# Tuning a minibinder against a MarR family regulator

The target was a putative MarR family transcriptional regulator from Pseudodesulfovibrio, possibly just one domain of it. Its site was mostly helical, mixing arginines with nonpolar patches.

Target sequence: MIDFRKRRLDSLGFRVARLFRINGCLLEKKLAGSGLTMGQVPYIQITLEKGGQTQDQLAARACVNRAATARTLKTLEKLDFVVRKENPKNRRQKLVYPTDKAREVLPHLLGILDEHDDMMFNDFSTEEKELLLRLLDRVIGTVKTELGSCGKESCYER

Starting 75-residue binder: MTKEELIEEIRDSIEDAVSLLALKLFMDGNKEAFKIAKELEKEMQKQLKEAEENGKLEEYLEAVEEFLIEVIKLM

This is the structural model for those sequences.
């Protein structure tokens, strides 16, 4: 029998999953007034950082599988947050661009995310927050290096 | 384990299971991931209360841990 009590004490994975769900629940409520879901926000941010990315590039950056990415982009296009255009260098491929509607909503979304971040670290010193983020980045870096050693950079490539 | 320890372990196992399930559903592109997890958590907490009232906490812990294992396998 697995001793889940002991595994919780030592597991980053359980902590990450718990934080993800709790934050998801809270952010879904905070985003409801914008007409966006938590799963849609990363695509708004990524497309505004750099227009002209392929759907595969967006899937990799969002850490979501290709099929789910395609469905999310279709919904965002219907809501007028993105447009998809043929790649002139490869007509079987579409490039994704943000709209003015996406640019107009971004400050509000960033405000929600910044306030949420402040709430999470309310009881932290500046040094504690910086240390936690550096340690998490080090863990992320280790996993990314291992992923690259398996010959593919995206866990969402089929 | 004491009764209080059993209840705490069941609650923690429920939280882990529904949290991992929400993550899996979200990564699969399910837009109702958080709603499904919330509704499941409510049902599992109801079952915890029933198990406590019926003196079946150990049996329920086993069932929740089996469910958690199945959710982990989905990952």
């Amino acid at each position: 029998m697995i001793d889940f009590r002991k595994r919780r004490l030592d597991s980053l994975g359980f902590r990450v999953a718990r934080l993800f769900r709790i934050n998801g629940c809270l952010l879904e409520k905070k985003l409801a007034g914008s007409g966006l879901t938590m799963g849609q926000v990363p695509y708004i941010q990524i497309t505004l950082e750099k227009g002209g990315q392929t759907q595969d590039q967006l899937a990799a950056r969002a850490c979501v599988n290709r099929a789910a990415t395609a469905r999310t982009l279709k919904t965002l296009e219907k809501l007028d947050f993105v447009v998809r255009k043929e790649n002139p260098k490869n007509r079987r491929q579409k490039l994704v661009y943000p709209t003015d509607k996406a640019r107009e909503v971004l400050p509000h979304l960033l405000g929600i995310l910044d306030e949420h971040d402040d709430m999470m670290f309310n009881d932290f010193s500046t040094e504690e927050k910086e240390l936690l983020l550096r340690l998490l980045d080090r863990v992320i870096g280790t996993v990314k290096t291992e992923l690259g050693s398996c010959g593919k950079e995206s866990c969402y490539e089929r | 384990m004491t009764k209080e320890e059993l209840i705490e372990e069941i609650r923690d196992s429920i939280e882990d299971a529904v949290s991992l399930l929400a993550l899996k559903l979200f990564m699969d592109g399910n837009k109702e991931a958080f709603k499904i997890a919330k509704e499941l958590e409510k049902e599992m907490q109801k079952q915890l209360k029933e198990a406590e009232e019926n003196g079946k906490l150990e049996e329920y812990l086993e069932a929740v841990e089996e469910f958690l294992i199945e959710v982990i396998k989905l990952m």

The binder's first helix lay across target Arg8, Phe14, Ala17, Arg18, Phe20 and Arg21. Its second helix also met target Phe20 and Arg21, while its third covered target Ile2 and Phe4. All structures and binding outcomes here were computed, not measured.

## Round 1: Ser19Asp + Leu20Phe

When Ser19Asp + Leu20Phe went into the binder, predicted affinity rose, making this the running best. In helix 1, Ser19 had hydrogen-bonded to target Arg21, whereas Asp19 formed salt bridges with both Arg18 and Arg21. Binder Phe20 kept leucine's contacts with target Phe14 and Ala17 and added Gly13. Charge pairing, broader packing or both probably outweighed the polar contacts lost by binder Asp12 and Ser13.

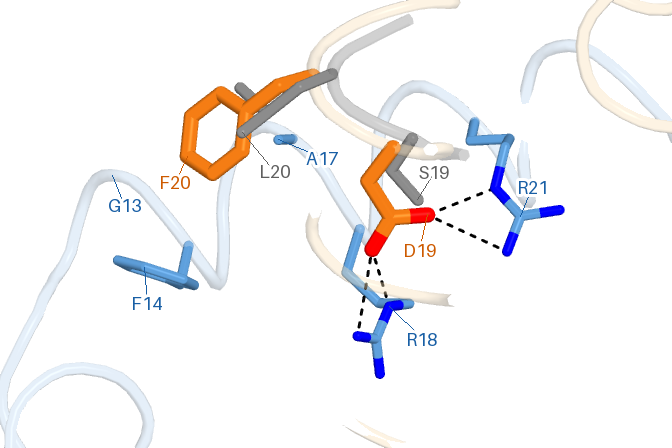
Ser19Asp + Leu20Phe, with old side chains gray, new ones orange, and target Gly13, Phe14, Ala17, Arg18 and Arg21 blue. In every panel, a dashed line is a polar contact in that particular model; a bond that most other predictions lack is treated as absent in the text.

## Round 2: Val18Pro + Phe34Tyr + Leu68Ile

Here Val18Pro + Phe34Tyr + Leu68Ile was examined, and modelled binding was greatly diminished. All three positions kept their target partners, so contacts did not explain it. Proline, which cannot donate a backbone hydrogen bond, may have destabilized helix 1.

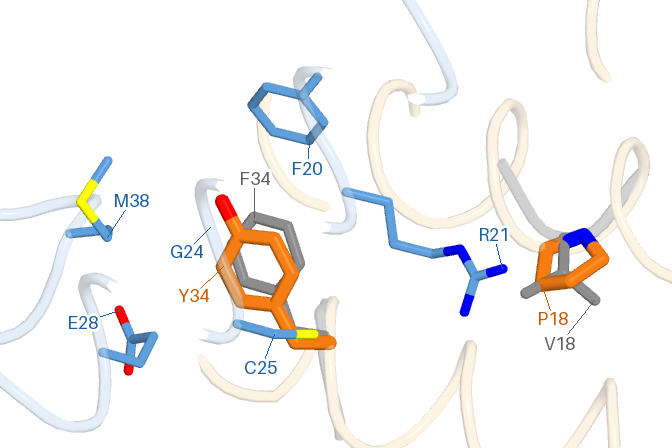
Phe34Tyr + Val18Pro near target Phe20, Arg21, Glu28 and Met38.

## Round 3: Met1Trp + Glu65Asp

The Met1Trp + Glu65Asp variant was expected to bind about as tightly as the running best. The binder's first residue gained a contact with target Arg5, and the shorter Asp65 in helix 3 still met target Phe4. Neither mutation was kept.

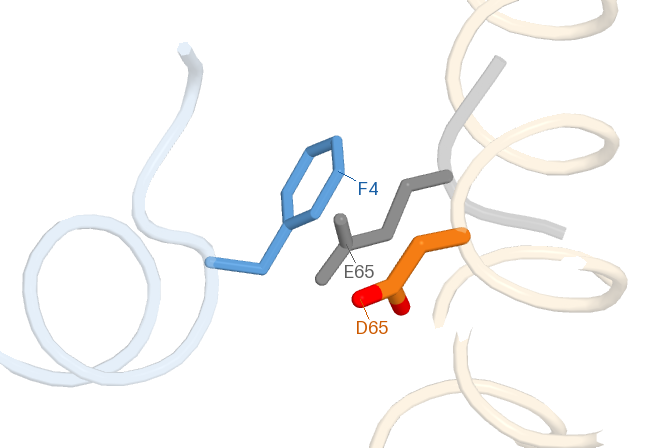
Glu65Asp beside target Phe4.

## Round 4: Met27Leu + Leu68Glu + Ile72Met

The binder was modified through Met27Leu + Leu68Glu + Ile72Met, and its computed affinity fell sharply. Leu27 gained a backbone hydrogen bond to target Asn65, and position 72 remained peripheral. Glu68 was my main suspect, since it put a charge against target Phe4 where leucine had offered a nonpolar surface.

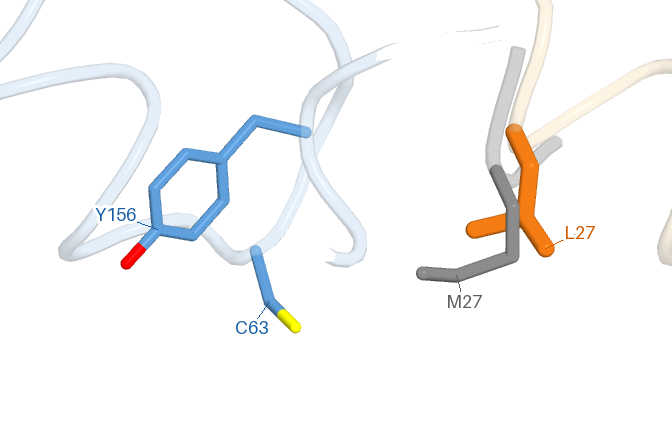
Met27Leu with target Cys63 and Tyr156.

## Round 5: Asp12Glu + Asp19Trp + Phe26Trp

The model said Asp12Glu + Asp19Trp + Phe26Trp severely weakened the interface. No reliable arrangement of the complex emerged, so the new contacts were unknown. Removing the acid that paired with target Arg18 and Arg21 was a plausible cause, though a larger ring at binder position 26 could also have hurt.

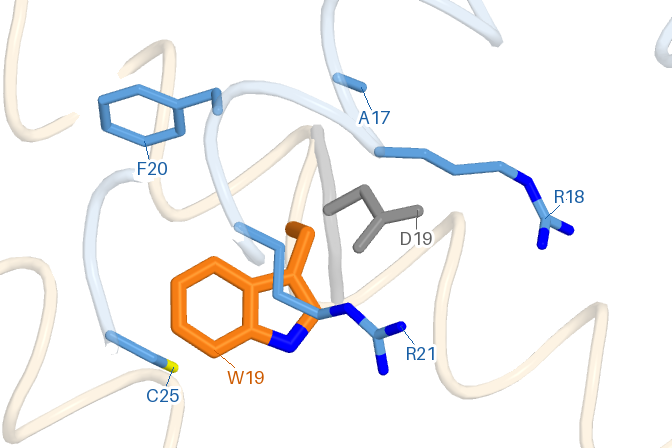
Asp19Trp among target Ala17, Arg18, Phe20, Arg21 and Cys25.

## Round 6: Asp12Leu + Asp19His + Phe26Val

As far as predicted binding went, Asp12Leu + Asp19His + Phe26Val was highly detrimental. Again the binder could not be placed with confidence. Helix 1 lost two acids facing arginines, plus the ring that had rested on target Phe20, Met38 and Gly39, and any of these might have mattered.

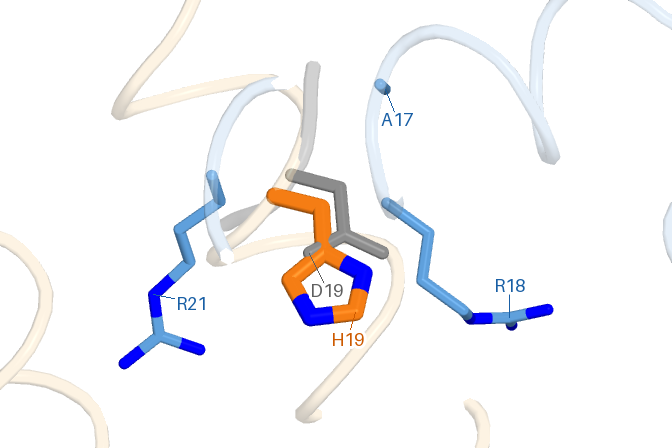
Asp19His with target Ala17, Arg18 and Arg21.

## Round 7: Glu5Gln + Glu9Asp

With Glu5Gln + Glu9Asp in the binder, predicted affinity roughly held. Position 5 made no lasting contact either way, while the shortened acid at position 9 switched its salt bridge from target Arg8 to Arg5, apparently an even trade. The running best stayed.

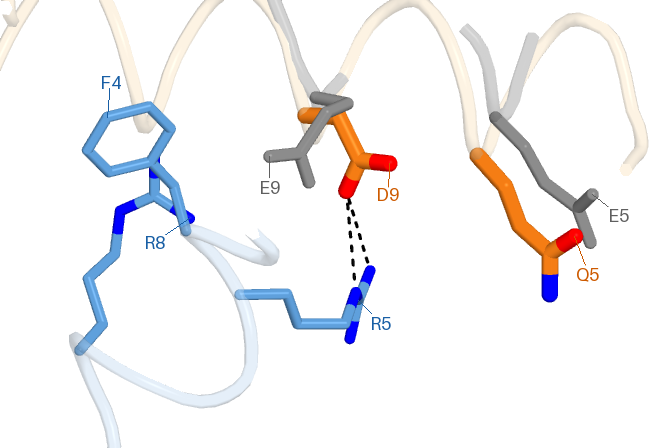
Glu9Asp + Glu5Gln near target Phe4, Arg5 and Arg8.

## Round 8: Asp19Met + Phe20Lys + Glu65Tyr

This round tested Asp19Met + Phe20Lys + Glu65Tyr, and computed binding dropped steeply. There was no trustworthy pose to inspect. Losing the Asp19 salt bridges while replacing binder Phe20 with a positive charge probably suited this arginine-rich surface poorly.

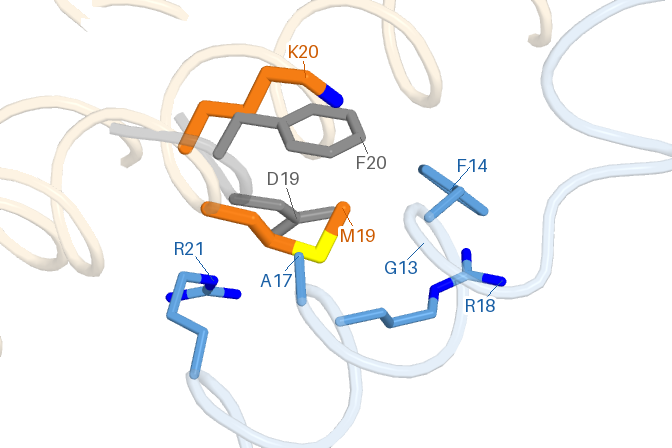
Asp19Met + Phe20Lys with target Phe14, Ala17, Arg18 and Arg21.

## Round 9: Glu5Ile + Met27Leu

One would have expected Glu5Ile + Met27Leu to bind about as well as the running best, which stayed in place. Ile5 only grazed target Arg5, and Leu27, like methionine, just brushed target Cys63 and Val64. Both positions seemed too peripheral to matter much.

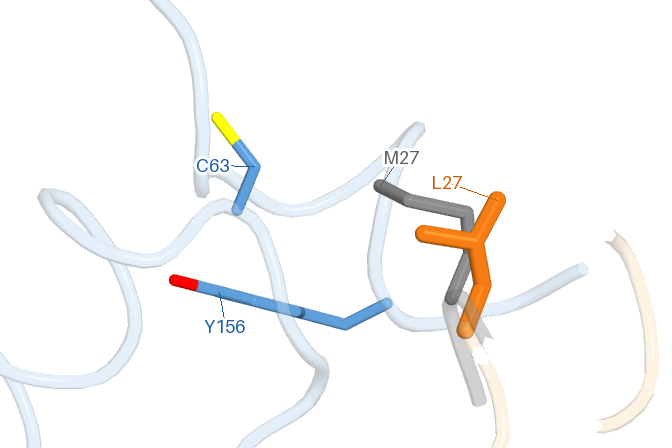
Met27Leu near target Cys63 and Tyr156.

## Round 10: Leu23Tyr + Glu65Arg

Leu23Tyr + Glu65Arg was the next modification, and modelled affinity fell. Binder positions 23 and 65 still touched target Phe20 and Phe4 respectively, leaving the cause unclear. Tyrosine may have fitted less comfortably, or arginine may have been unwelcome near a positive site.

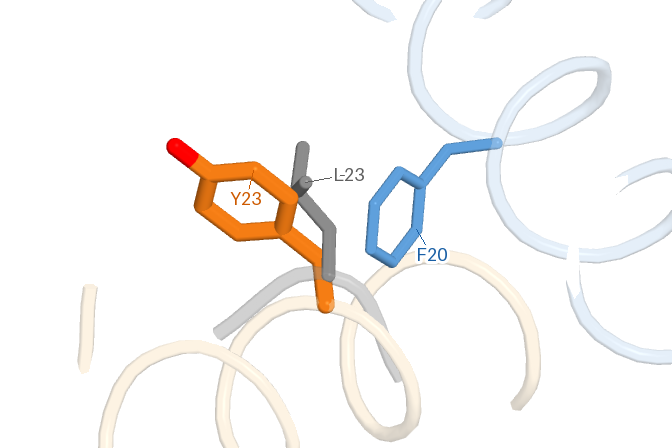
Leu23Tyr beside target Phe20.

## Round 11: Asp16Asn + Asp19Tyr

According to the model, Asp16Asn + Asp19Tyr greatly weakened the interface. These aspartates had together formed salt bridges with target Arg8, Arg18 and Arg21, and without them no dependable complex was found. Every variant that had replaced Asp19 shared that fate, suggesting an anchoring role, although it was never changed alone.

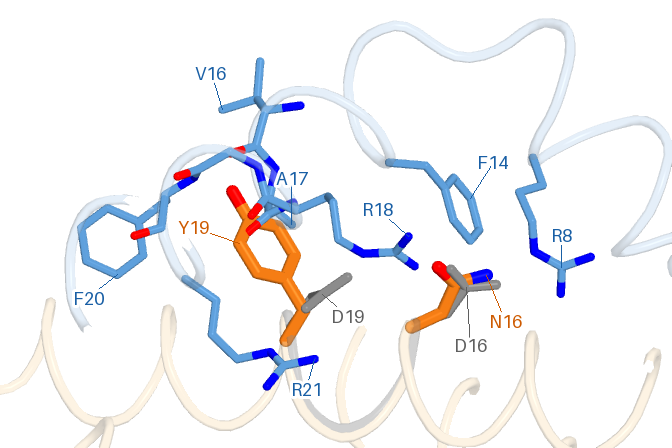
Asp16Asn + Asp19Tyr laid onto the earlier design's pose, with target Arg8, Phe14, Arg18 and Arg21.

## Round 12: Asp16Glu + Glu65Tyr

For predicted binding, Asp16Glu + Glu65Tyr was detrimental. Glu16 kept the salt bridge to target Arg8 but lost the one to Arg18, so side-chain length may have mattered as well as charge. Tyr65, still against target Phe4, could also have contributed.

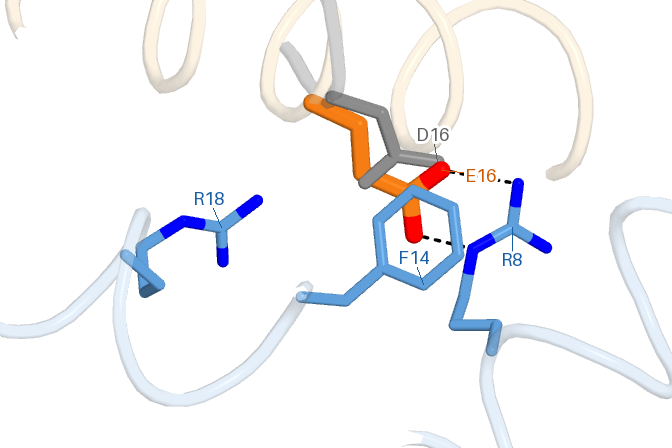
Asp16Glu with target Arg8, Phe14 and Arg18.

## Round 13: Glu9Asp + Phe26Met + Leu68Tyr

Putting Glu9Asp + Phe26Met + Leu68Tyr into the binder lowered computed affinity substantially. Asp9 paired with target Arg5 and Arg8 and had been tolerated earlier, pointing to the other mutations. Met26 lost the ring's contact with target Gly39. Tyr68 added target Phe14, but binder Ile69 came away from target Phe4, perhaps displaced by its bulkier neighbour.

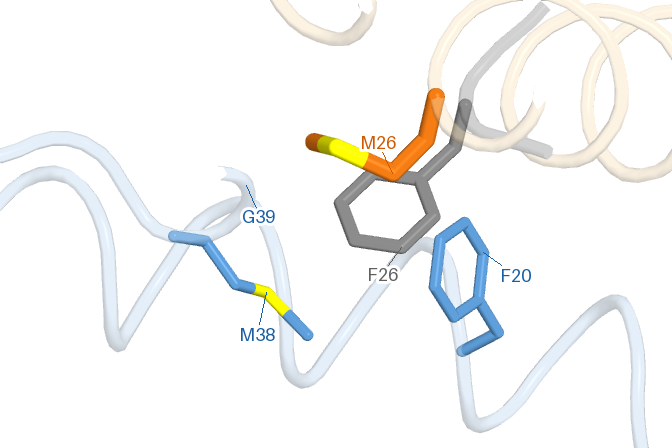
Phe26Met with target Phe20, Met38 and Gly39.

## Round 14: Val18Ala + Leu23Met + Glu65Asn

Here Val18Ala + Leu23Met + Glu65Asn was examined. Predicted binding was enhanced, and all three mutations entered the running best. Where Leu23 had contacted only target Phe20, flexible Met23 also reached Val16 and Ala17. Ala18 largely withdrew from target Arg21, and Asn65 stayed on target Phe4. Methionine's wider nonpolar contact was a plausible explanation, but was not isolated.

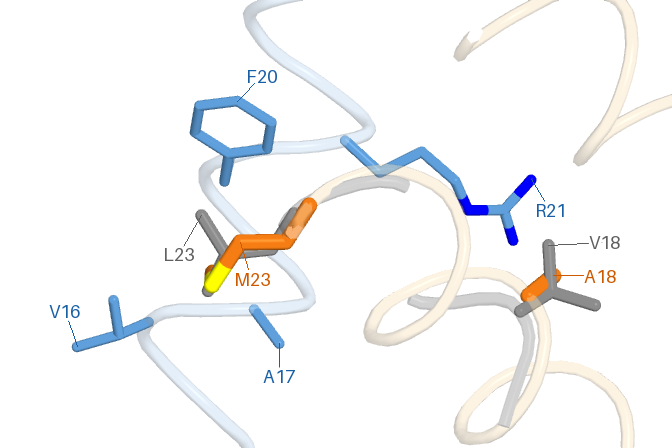
Leu23Met + Val18Ala with target Val16, Ala17, Phe20 and Arg21.

## Round 15: Glu9Leu + Ala18Leu + Phe20Trp

The Glu9Leu + Ala18Leu + Phe20Trp variant was expected to bind far more weakly than the running best. Leu18 settled against target Arg21 and Trp20 added target Gly13. However, target Arg8 lost its salt bridge from binder Glu9 and its hydrogen bond from binder Ser13. Those losses, or tryptophan's bulk, may have outweighed the extra packing.

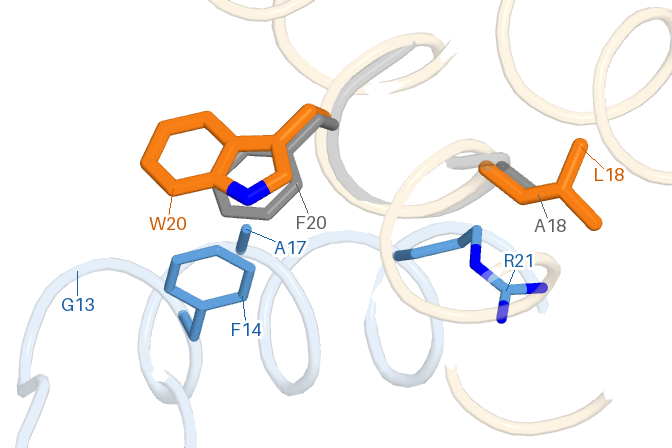
Phe20Trp + Ala18Leu with target Gly13, Phe14, Ala17 and Arg21.

## Round 16: Glu15Gln + Ile69Thr

The binder was altered through Glu15Gln + Ile69Thr, and its modelled affinity held about steady. Gln15 gave up a salt bridge to target Arg18, and Thr69 only skimmed target Ile2 and Phe4. Binder Ile72 now met that same ring, possibly compensating. Neither mutation was carried forward.

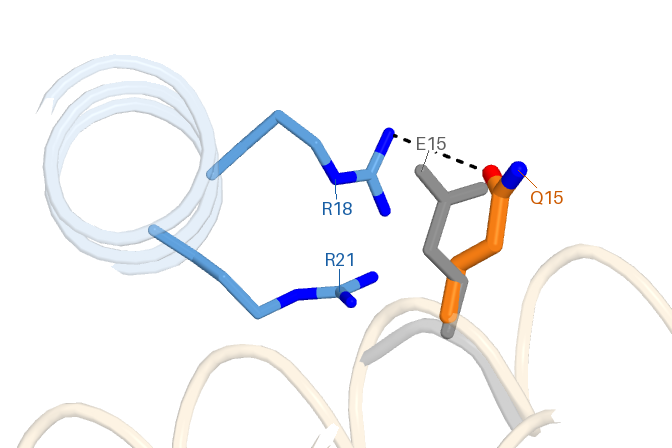
Glu15Gln near target Arg18 and Arg21.

## The overall best design

The round 14 design, carrying Val18Ala + Ser19Asp + Leu20Phe + Leu23Met + Glu65Asn, was predicted to bind far better than the start, with a confidently modelled interface.

Final sequence: MTKEELIEEIRDSIEDAADFLAMKLFMDGNKEAFKIAKELEKEMQKQLKEAEENGKLEEYLEAVNEFLIEVIKLM

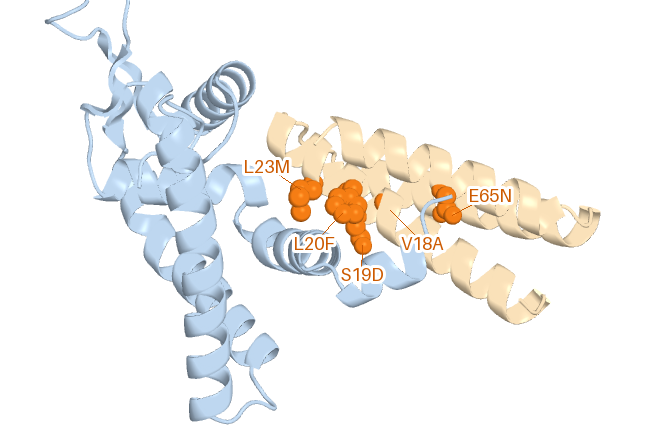
The final complex, with the target pale blue, the binder pale orange and side chains differing from the start as orange spheres.

## What this target wanted

The predictions favored short acids at binder positions 16 and 19, facing target Arg8, Arg18 and Arg21. Binder Glu9 and Glu41 added further salt bridges, while the one from Glu15 appeared dispensable.

Alongside those charges, they favored fitted nonpolar side chains: binder Phe20 against target Phe14 and Ala17, binder Met23, Phe26 and Phe34 around target Phe20, and binder Leu68 on target Phe4. Small polar residues were accepted at binder position 65, as was alanine at 18.

They disfavored variants that removed the central acids, put proline in helix 1, charged the nonpolar positions, replaced Phe26 or Leu68, or added bulk at binder positions 20, 23 or 65. Because mutations always came in groups, each of these preferences remained an inference.